Substitutions in a minibinder against VapC

The target is the tRNA(fMet)-specific endonuclease VapC from Betaproteobacteria.

Target sequence: MKVNRVYLDACIVIYYVQQHPRYVDGITRAMLPAKSPKPQLVVSDLTRLECRVFPMRRHDDRLLAEYDAFFTLPAVRHMLMDTAVFDLATRLRAQHNLKTPDALHLAAAIHAGCQEFWTNDDRLAQAAAGHITLVSFDETQ

Starting binder sequence: NPPTREELERMLAEAKDEYAQTDAILQKLVGAGNDGRMARIARLHLPKIASDIRDYKERLARL

A model of the two together, with the target as the first chain:
Amino acid sequence: MKVNRVYLDACIVIYYVQQHPRYVDGITRAMLPAKSPKPQLVVSDLTRLECRVFPMRRHDDRLLAEYDAFFTLPAVRHMLMDTAVFDLATRLRAQHNLKTPDALHLAAAIHAGCQEFWTNDDRLAQAAAGHITLVSFDETQ
Amino acid sequence: NPPTREELERMLAEAKDEYAQTDAILQKLVGAGNDGRMARIARLHLPKIASDIRDYKERLARL
């Protein structure tokens, strides 16, 4: 039995923590599956940065505390973005014309050995092909 | 490949620790008067962790 390792981009974390009415049920079912062990949730400091910019700008201390609680859940593992991650991100950006944050997220997920990358952004589809499975929660179903 | 006894024992120990830490986060949120969205999320995670603990114990018993 292998525990599935999944990388979360910021939009997924935002939808989950804020309980977005369109997306939260699908994300919850994926995080807390009824019939299998729950996945290991992987984030990076970039994920944390992207989640905290808007609430920090608006001085929303309650929402900042909610993100802090999420990022301290033991279910949430933090991936270090070291030189190897930046080198892979450089190659991905050169090959696929990705913006730097997108390349860093994808490189971190690949380097961490994640099987899935959770995002509602299809810009990564070509770059992810052959490396990691994209999982989207933005379909009408 | 199914997990070994050693792998299951490690997974069980980690899940028990995860349950305790998640429960501590919930109690801290509630104790601070923050019984909102993250407290709801922690309450959803606890039964799932407990279910995984039960599954690991059952698998160990069958080895």

All structures and binding effects here are computed rather than measured, and they may be mistaken.

1. R40K and L44Q in the binder are predicted to strengthen binding relative to the starting design. Lys40 keeps the arginine's hydrogen bond to the target's Gln19. Gln44, like the leucine, only grazes the target's Thr28 and Leu32, and now also Tyr16. Elsewhere, the binder's Met38 gains contact with the target's Val17. These small shifts do not single out either substitution. Both are carried forward, and this design becomes the reference, the best so far.

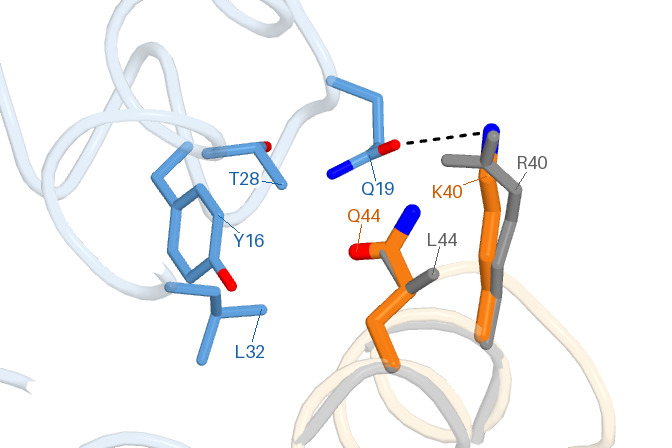
L44Q and R40K near the target's Tyr16, Gln19, Thr28 and Leu32, with old side chains in gray, new ones in orange and target residues in blue. Throughout, dashed lines are the polar contacts of just the one model drawn; the text follows the consensus of the predictions, so the two can differ.

2. Carrying I25T and Q44K, the modelled complex appears less stable than the reference. Ile25 rests against the target's Leu73, which the smaller, more polar threonine hardly reaches. Lys44 remains at the margin of the interface, and the binder's Lys40 loses its hydrogen bond to the target's Gln19. Either loss could matter, and neither substitution is kept.

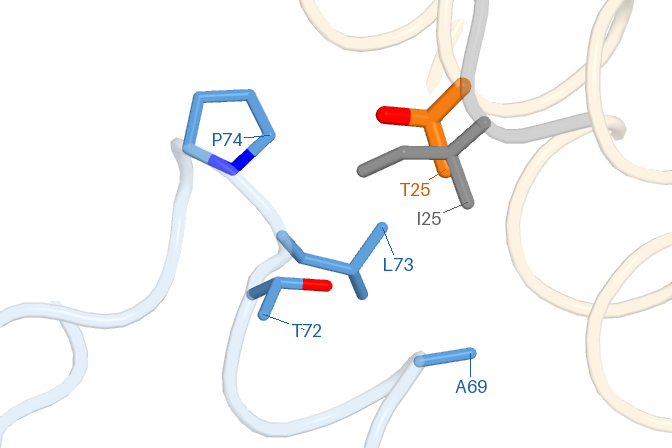
I25T beside the target's Ala69, Thr72, Leu73 and Pro74.

3. If M38F were made, predicted binding would probably be severely compromised. Met38, in the binder's second helix, lies against the target's Val17, Glu66, Ala69, Phe70 and Leu73. Phenylalanine keeps only Ala69, Phe70 and Leu73, while the binder's Ile25 and Asn34 lose their holds on the target's Leu73 and Arg62. A rigid ring seems unable to fit where flexible methionine does, so Met38 stays.

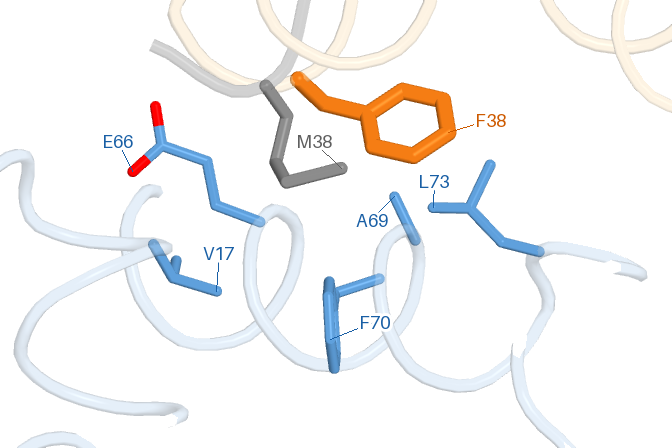
M38F among the target's Val17, Glu66, Ala69, Phe70 and Leu73.

4. If R37H and K48I are applied to the binder, binding is expected to go down sharply. His37 makes hydrogen bonds to the target's Gln19 and Tyr16 backbone, but gives up the arginine's salt bridge with Glu66. Lys48 lies along the target's Leu32, Pro33 and Lys38 and donates hydrogen bonds to the backbone of Pro33 and Ser36. Isoleucine, short and nonpolar, makes no lasting contact. The binder shifts on the target, and the pair is discarded.

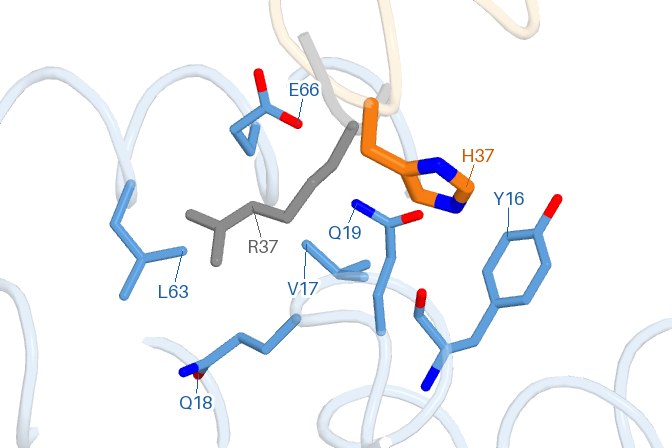
R37H with the target's Tyr16, Val17, Gln18, Gln19 and Glu66.

5. The predicted grip of the variant with E18R and I41L loosens greatly. In the reference, the binder's Glu18 forms a salt bridge with the target's Lys38, and its Ile41 sits against the target's Tyr16. Arginine would put like charges together and leucine would reshape a nonpolar contact, but the variant cannot be placed reliably, so both explanations are conjecture. The reference stands.

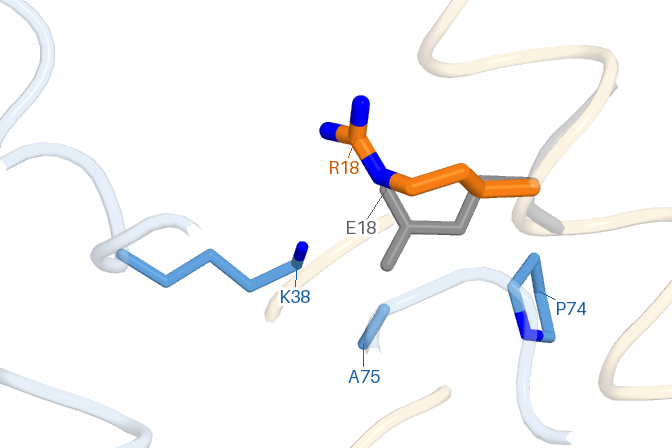
E18R near the target's Lys38, Pro74 and Ala75, with the variant laid onto the earlier design's pose.

6. The binder receives I25N, and the computed outcome is a steep decline in binding. Asparagine trades the isoleucine's packing against the target's Leu73 for glancing contact with Thr72, Leu73 and Pro74. The hydrogen bond from the binder's Asn34 to the target's Arg62 also disappears. Together with step 2, this suggests that a small polar side chain serves this greasy patch poorly. Ile25 is retained.

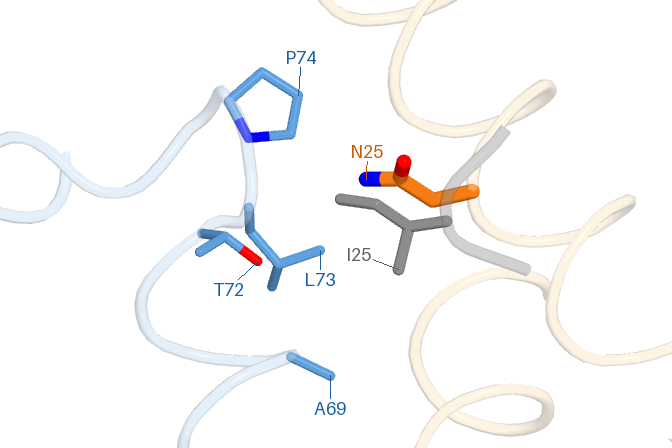
I25N facing the target's Ala69, Thr72, Leu73 and Pro74.

7. N34W and K40R in the binder are predicted to weaken binding greatly. Asn34, in the loop between the helices, hydrogen-bonds to the target's Arg62, whereas tryptophan leans on Ala65 instead. The restored Arg40 only brushes the target's Gln19. New nonpolar contact apparently does not repay the lost hydrogen bonds, and both substitutions are dropped.

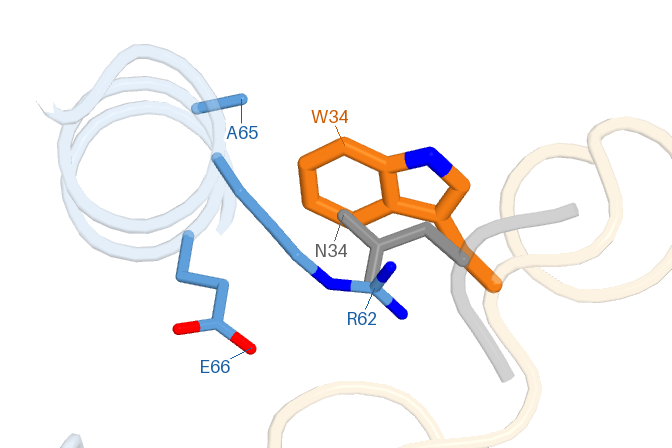
N34W near the target's Arg62, Ala65 and Glu66.

8. Carrying T22V and H45W, the modelled complex appears more stable than the reference. His45 hydrogen-bonds to the target's Tyr16 and touches Leu32. Tryptophan preserves both interactions and spreads over Met31, Lys38, Leu41, Leu73 and Ala75, plausibly filling a largely hydrophobic hollow too big for histidine. Val22, in the first helix, settles against the target's Pro74, which threonine only skims. The binder's Asn34 gains contacts, although its Arg37 loses the salt bridge to the target's Glu66. This pair joins the reference.

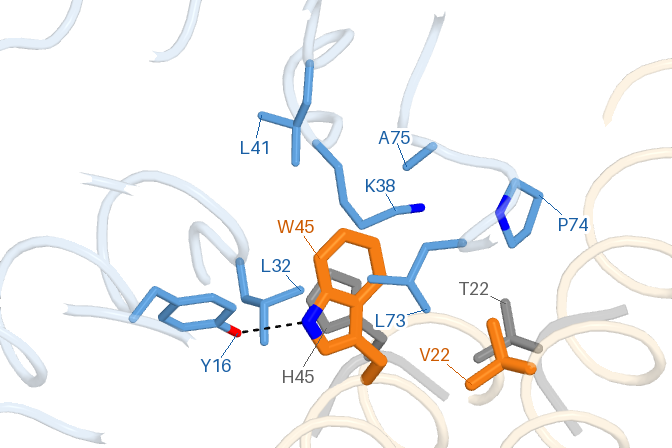
H45W and T22V with the target's Tyr16, Leu32, Lys38, Leu41, Leu73, Pro74 and Ala75.

9. If D55S were made, predicted binding would probably be almost untouched. Neither aspartate nor serine at this second-helix position has a persistent contact with the target, which may be why removing the charge matters little. The reference keeps Asp55.

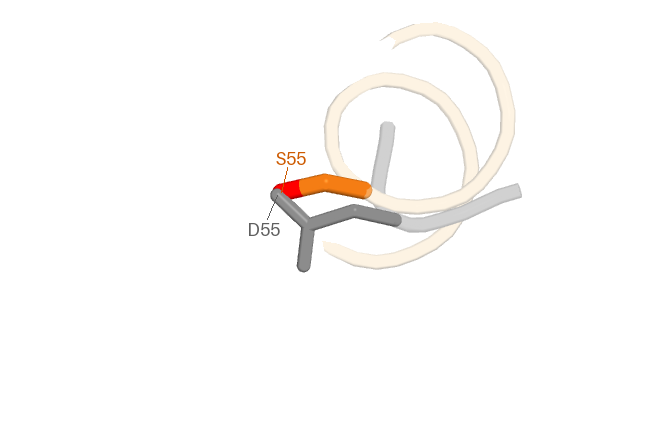
D55S, with no target residue close enough to be drawn.

10. If N34L and M38Q are applied to the binder, binding is expected to fall a long way. Leucine cannot reproduce the hydrogen bonds from Asn34 to the side chain and backbone of the target's Arg62. Polar Gln38 gives up the methionine's close fit against the target's Glu66, Ala69, Phe70 and Leu73, and the binder's Ile25 and Leu29 come away from Ala69. Each substitution seems to bring the wrong polarity to its site, and neither is adopted.

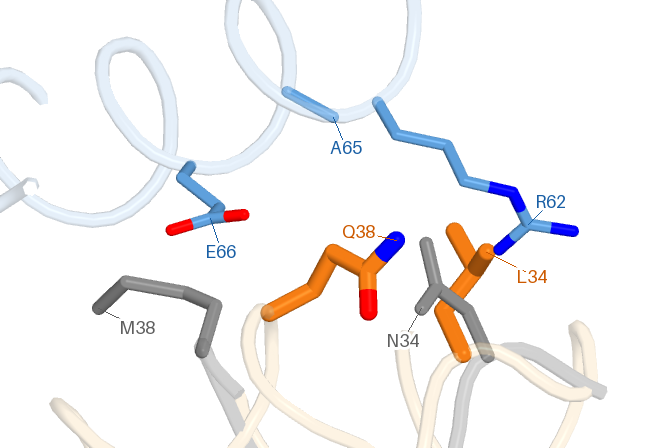
M38Q and N34L near the target's Arg62, Ala65 and Glu66, with the old binder laid onto the new pose.

11. The predicted grip of the G33Q variant neither tightens nor loosens appreciably. The backbone of the binder's Gly33 hydrogen-bonds to the target's Arg62, while glutamine makes only passing contact there. That bond therefore looks dispensable, but with nothing gained, Gly33 remains.

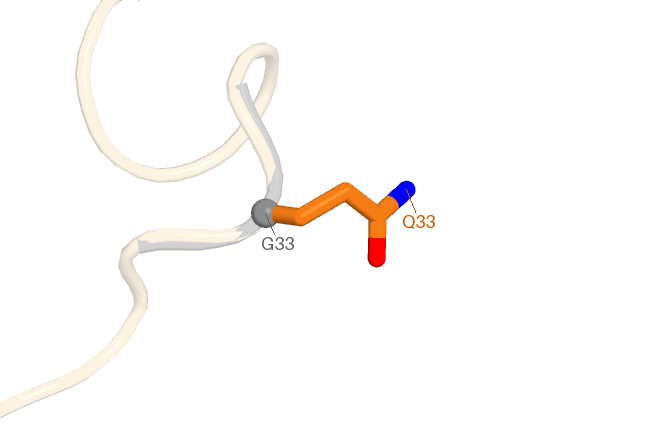
G33Q, shown without target residues because none lies near enough.

12. The binder receives D35E, and the computed outcome is a decline in binding. Both acids sit only loosely by the target's Arg62. However, the binder's Asn34 loses contact with the target's Glu66, and its Arg37 loses a hydrogen bond to the target's Gln18 backbone. The longer side chain may unsettle the loop that positions these neighbors. Asp35 stays.

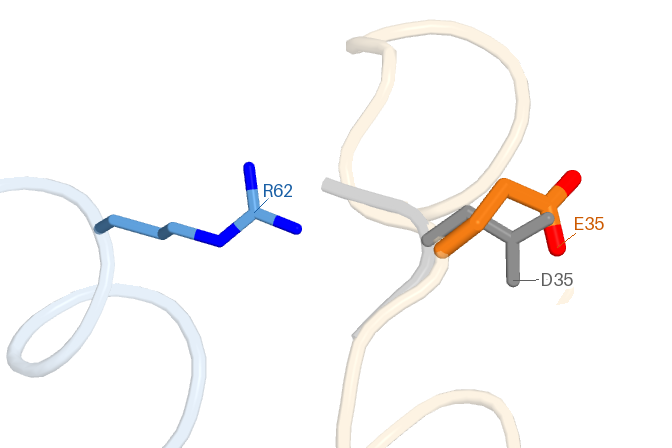
D35E beside the target's Arg62.

13. I25L and D52L in the binder are predicted to weaken binding. Leu25 keeps the isoleucine's contacts with the target's Ala69 and Leu73 but misses Thr72. Leu52 lies more closely against the target's Lys38 than aspartate does, yet removes a complementary charge. The binder's Arg37 regains its salt bridge with the target's Glu66, while its Asn34 loses contacts. The cost cannot be assigned to one substitution, and both are set aside.

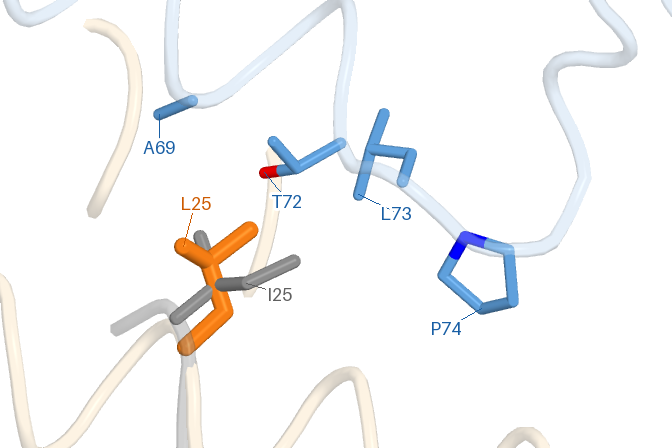
I25L against the target's Ala69, Thr72, Leu73 and Pro74.

14. Carrying K48R, the modelled complex appears more stable than the reference. Arginine has the same partners as lysine, lying along the target's Leu32 and Lys38 and hydrogen-bonding to the backbone of Pro33 and Ser36. Its broad guanidinium group may suit those carbonyl oxygens better. The binder's Asp52 also gains a salt bridge with the target's Lys38, so part of the benefit may be indirect. K48R enters the reference.

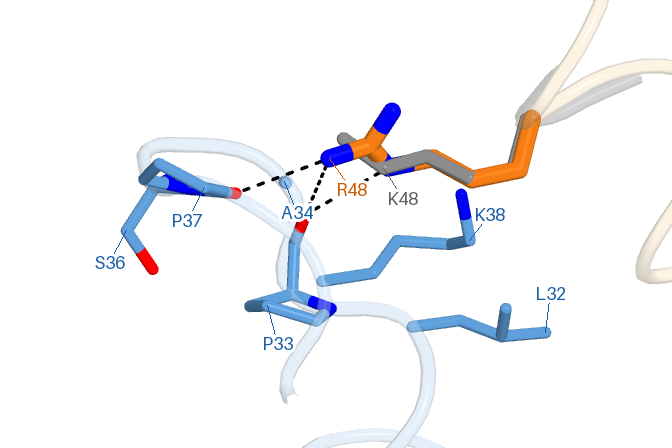
K48R alongside the target's Leu32, Pro33, Ser36, Pro37 and Lys38.

15. If V22T and D23N were made, predicted binding would probably be much the same. Threonine relaxes the valine's contact with the target's Pro74, and the binder's Trp45 loses the target's Leu73. Binder position 23 stays clear of the target with either residue. Since undoing T22V costs so little here, H45W is the likelier source of the gain in step 8. The reference is unchanged.

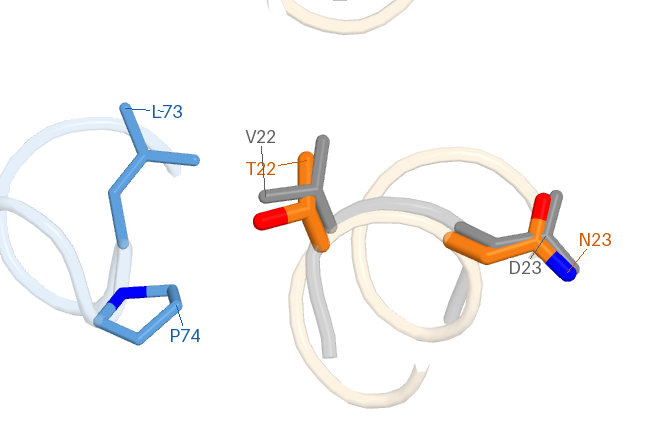
V22T and D23N, with the target's Leu73 and Pro74.

16. If G33P is applied to the binder, binding is expected to go down steeply. Proline loses the glycine's backbone hydrogen bond to the target's Arg62, but glutamine does so without penalty in step 11. The more likely cause is that proline's ring distorts the loop: the binder's Asn34 loses its bond to the Arg62 backbone, and its Ile25 and Leu29 leave the target's Ala69. Gly33 is kept.

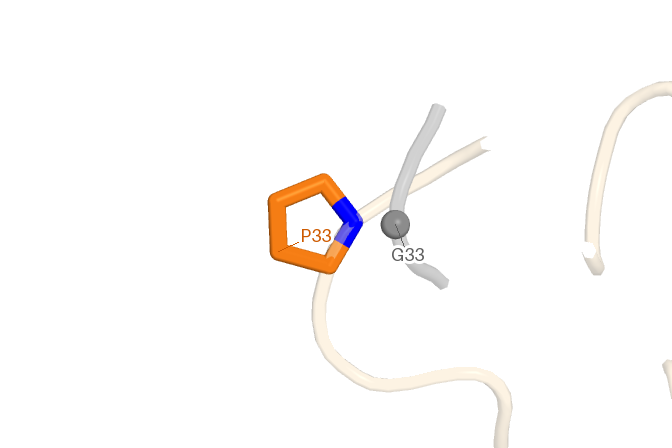
G33P, with no target residue within drawing range.

17. The predicted grip of the G36Q variant loosens. The binder's Gly36 lies lightly against the target's Glu66, whereas glutamine finds no regular partner, and the binder's Ile41 loses the target's Val17. The contacts explain little, though the loop may need a backbone shape that glycine adopts easily. The substitution is not retained.

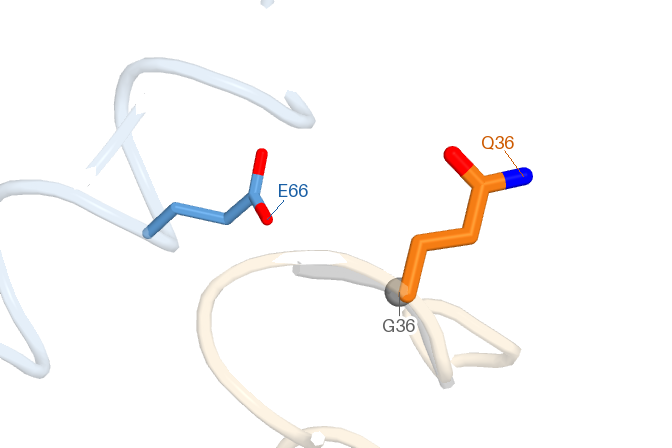
G36Q near the target's Glu66.

18. The binder receives M38L and W45F, and the computed outcome is a large decline in binding. Branched leucine replaces the methionine that lies against the target's Ala69, Phe70 and Leu73. Phenylalanine is smaller than tryptophan and cannot hydrogen-bond to the target's Tyr16. No dependable placement emerges for this variant, so the new contacts are unknown, and the pair is rejected.

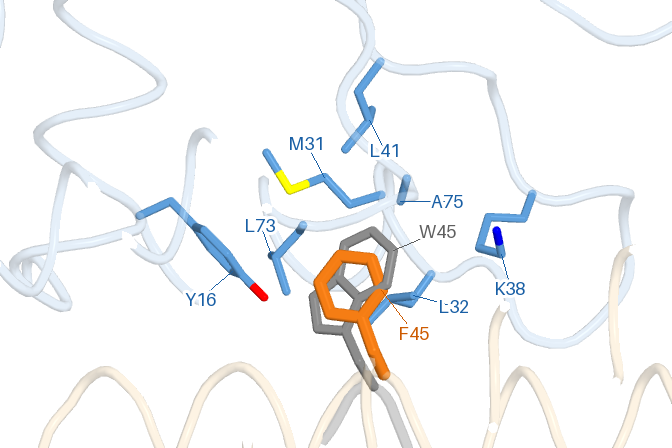
W45F amid the target's Tyr16, Met31, Leu32, Lys38, Leu41, Leu73 and Ala75.

The best design overall is the reference from step 14, carrying T22V, R40K, L44Q, H45W and K48R. Its interface is modelled with confidence, and it is predicted to bind far better than the starting design.

Final binder sequence: NPPTREELERMLAEAKDEYAQVDAILQKLVGAGNDGRMAKIARQWLPRIASDIRDYKERLARL

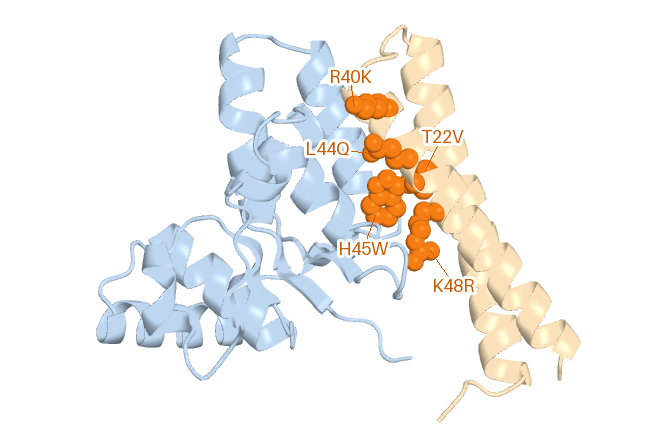
The whole final complex, with the target in pale blue, the binder in pale orange and side chains that differ from the start as orange spheres.

Against this target, the predictions favor well-fitted hydrophobic side chains at the center of the interface. On the binder, that means tryptophan at 45 to fill the hollow by the target's Leu32 and Leu41 while bonding to Tyr16, flexible methionine at 38 against the target's Ala69, Phe70 and Leu73, and isoleucine at 25 on the same patch.

Around this center they favor polar partners: the binder's Asn34 for the target's Arg62, and its Arg48 for the backbone of the target's Pro33 and Ser36. The binder's Glu18 and Asp52 complement the target's Lys38, and its Arg37 and Ile41 cover the target's stretch from Tyr16 to Gln19, though these positions are varied only in pairs. Binder positions 22, 23 and 55 appear tolerant of modest changes.

The predictions argue against small polar residues at binder position 25, phenylalanine at 38 and, less certainly, hydrophobic residues at 34. They also favor leaving the binder's loop undisturbed, since proline at 33, glutamate at 35 and glutamine at 36 each lower computed binding, although those positions make little direct contact with the target.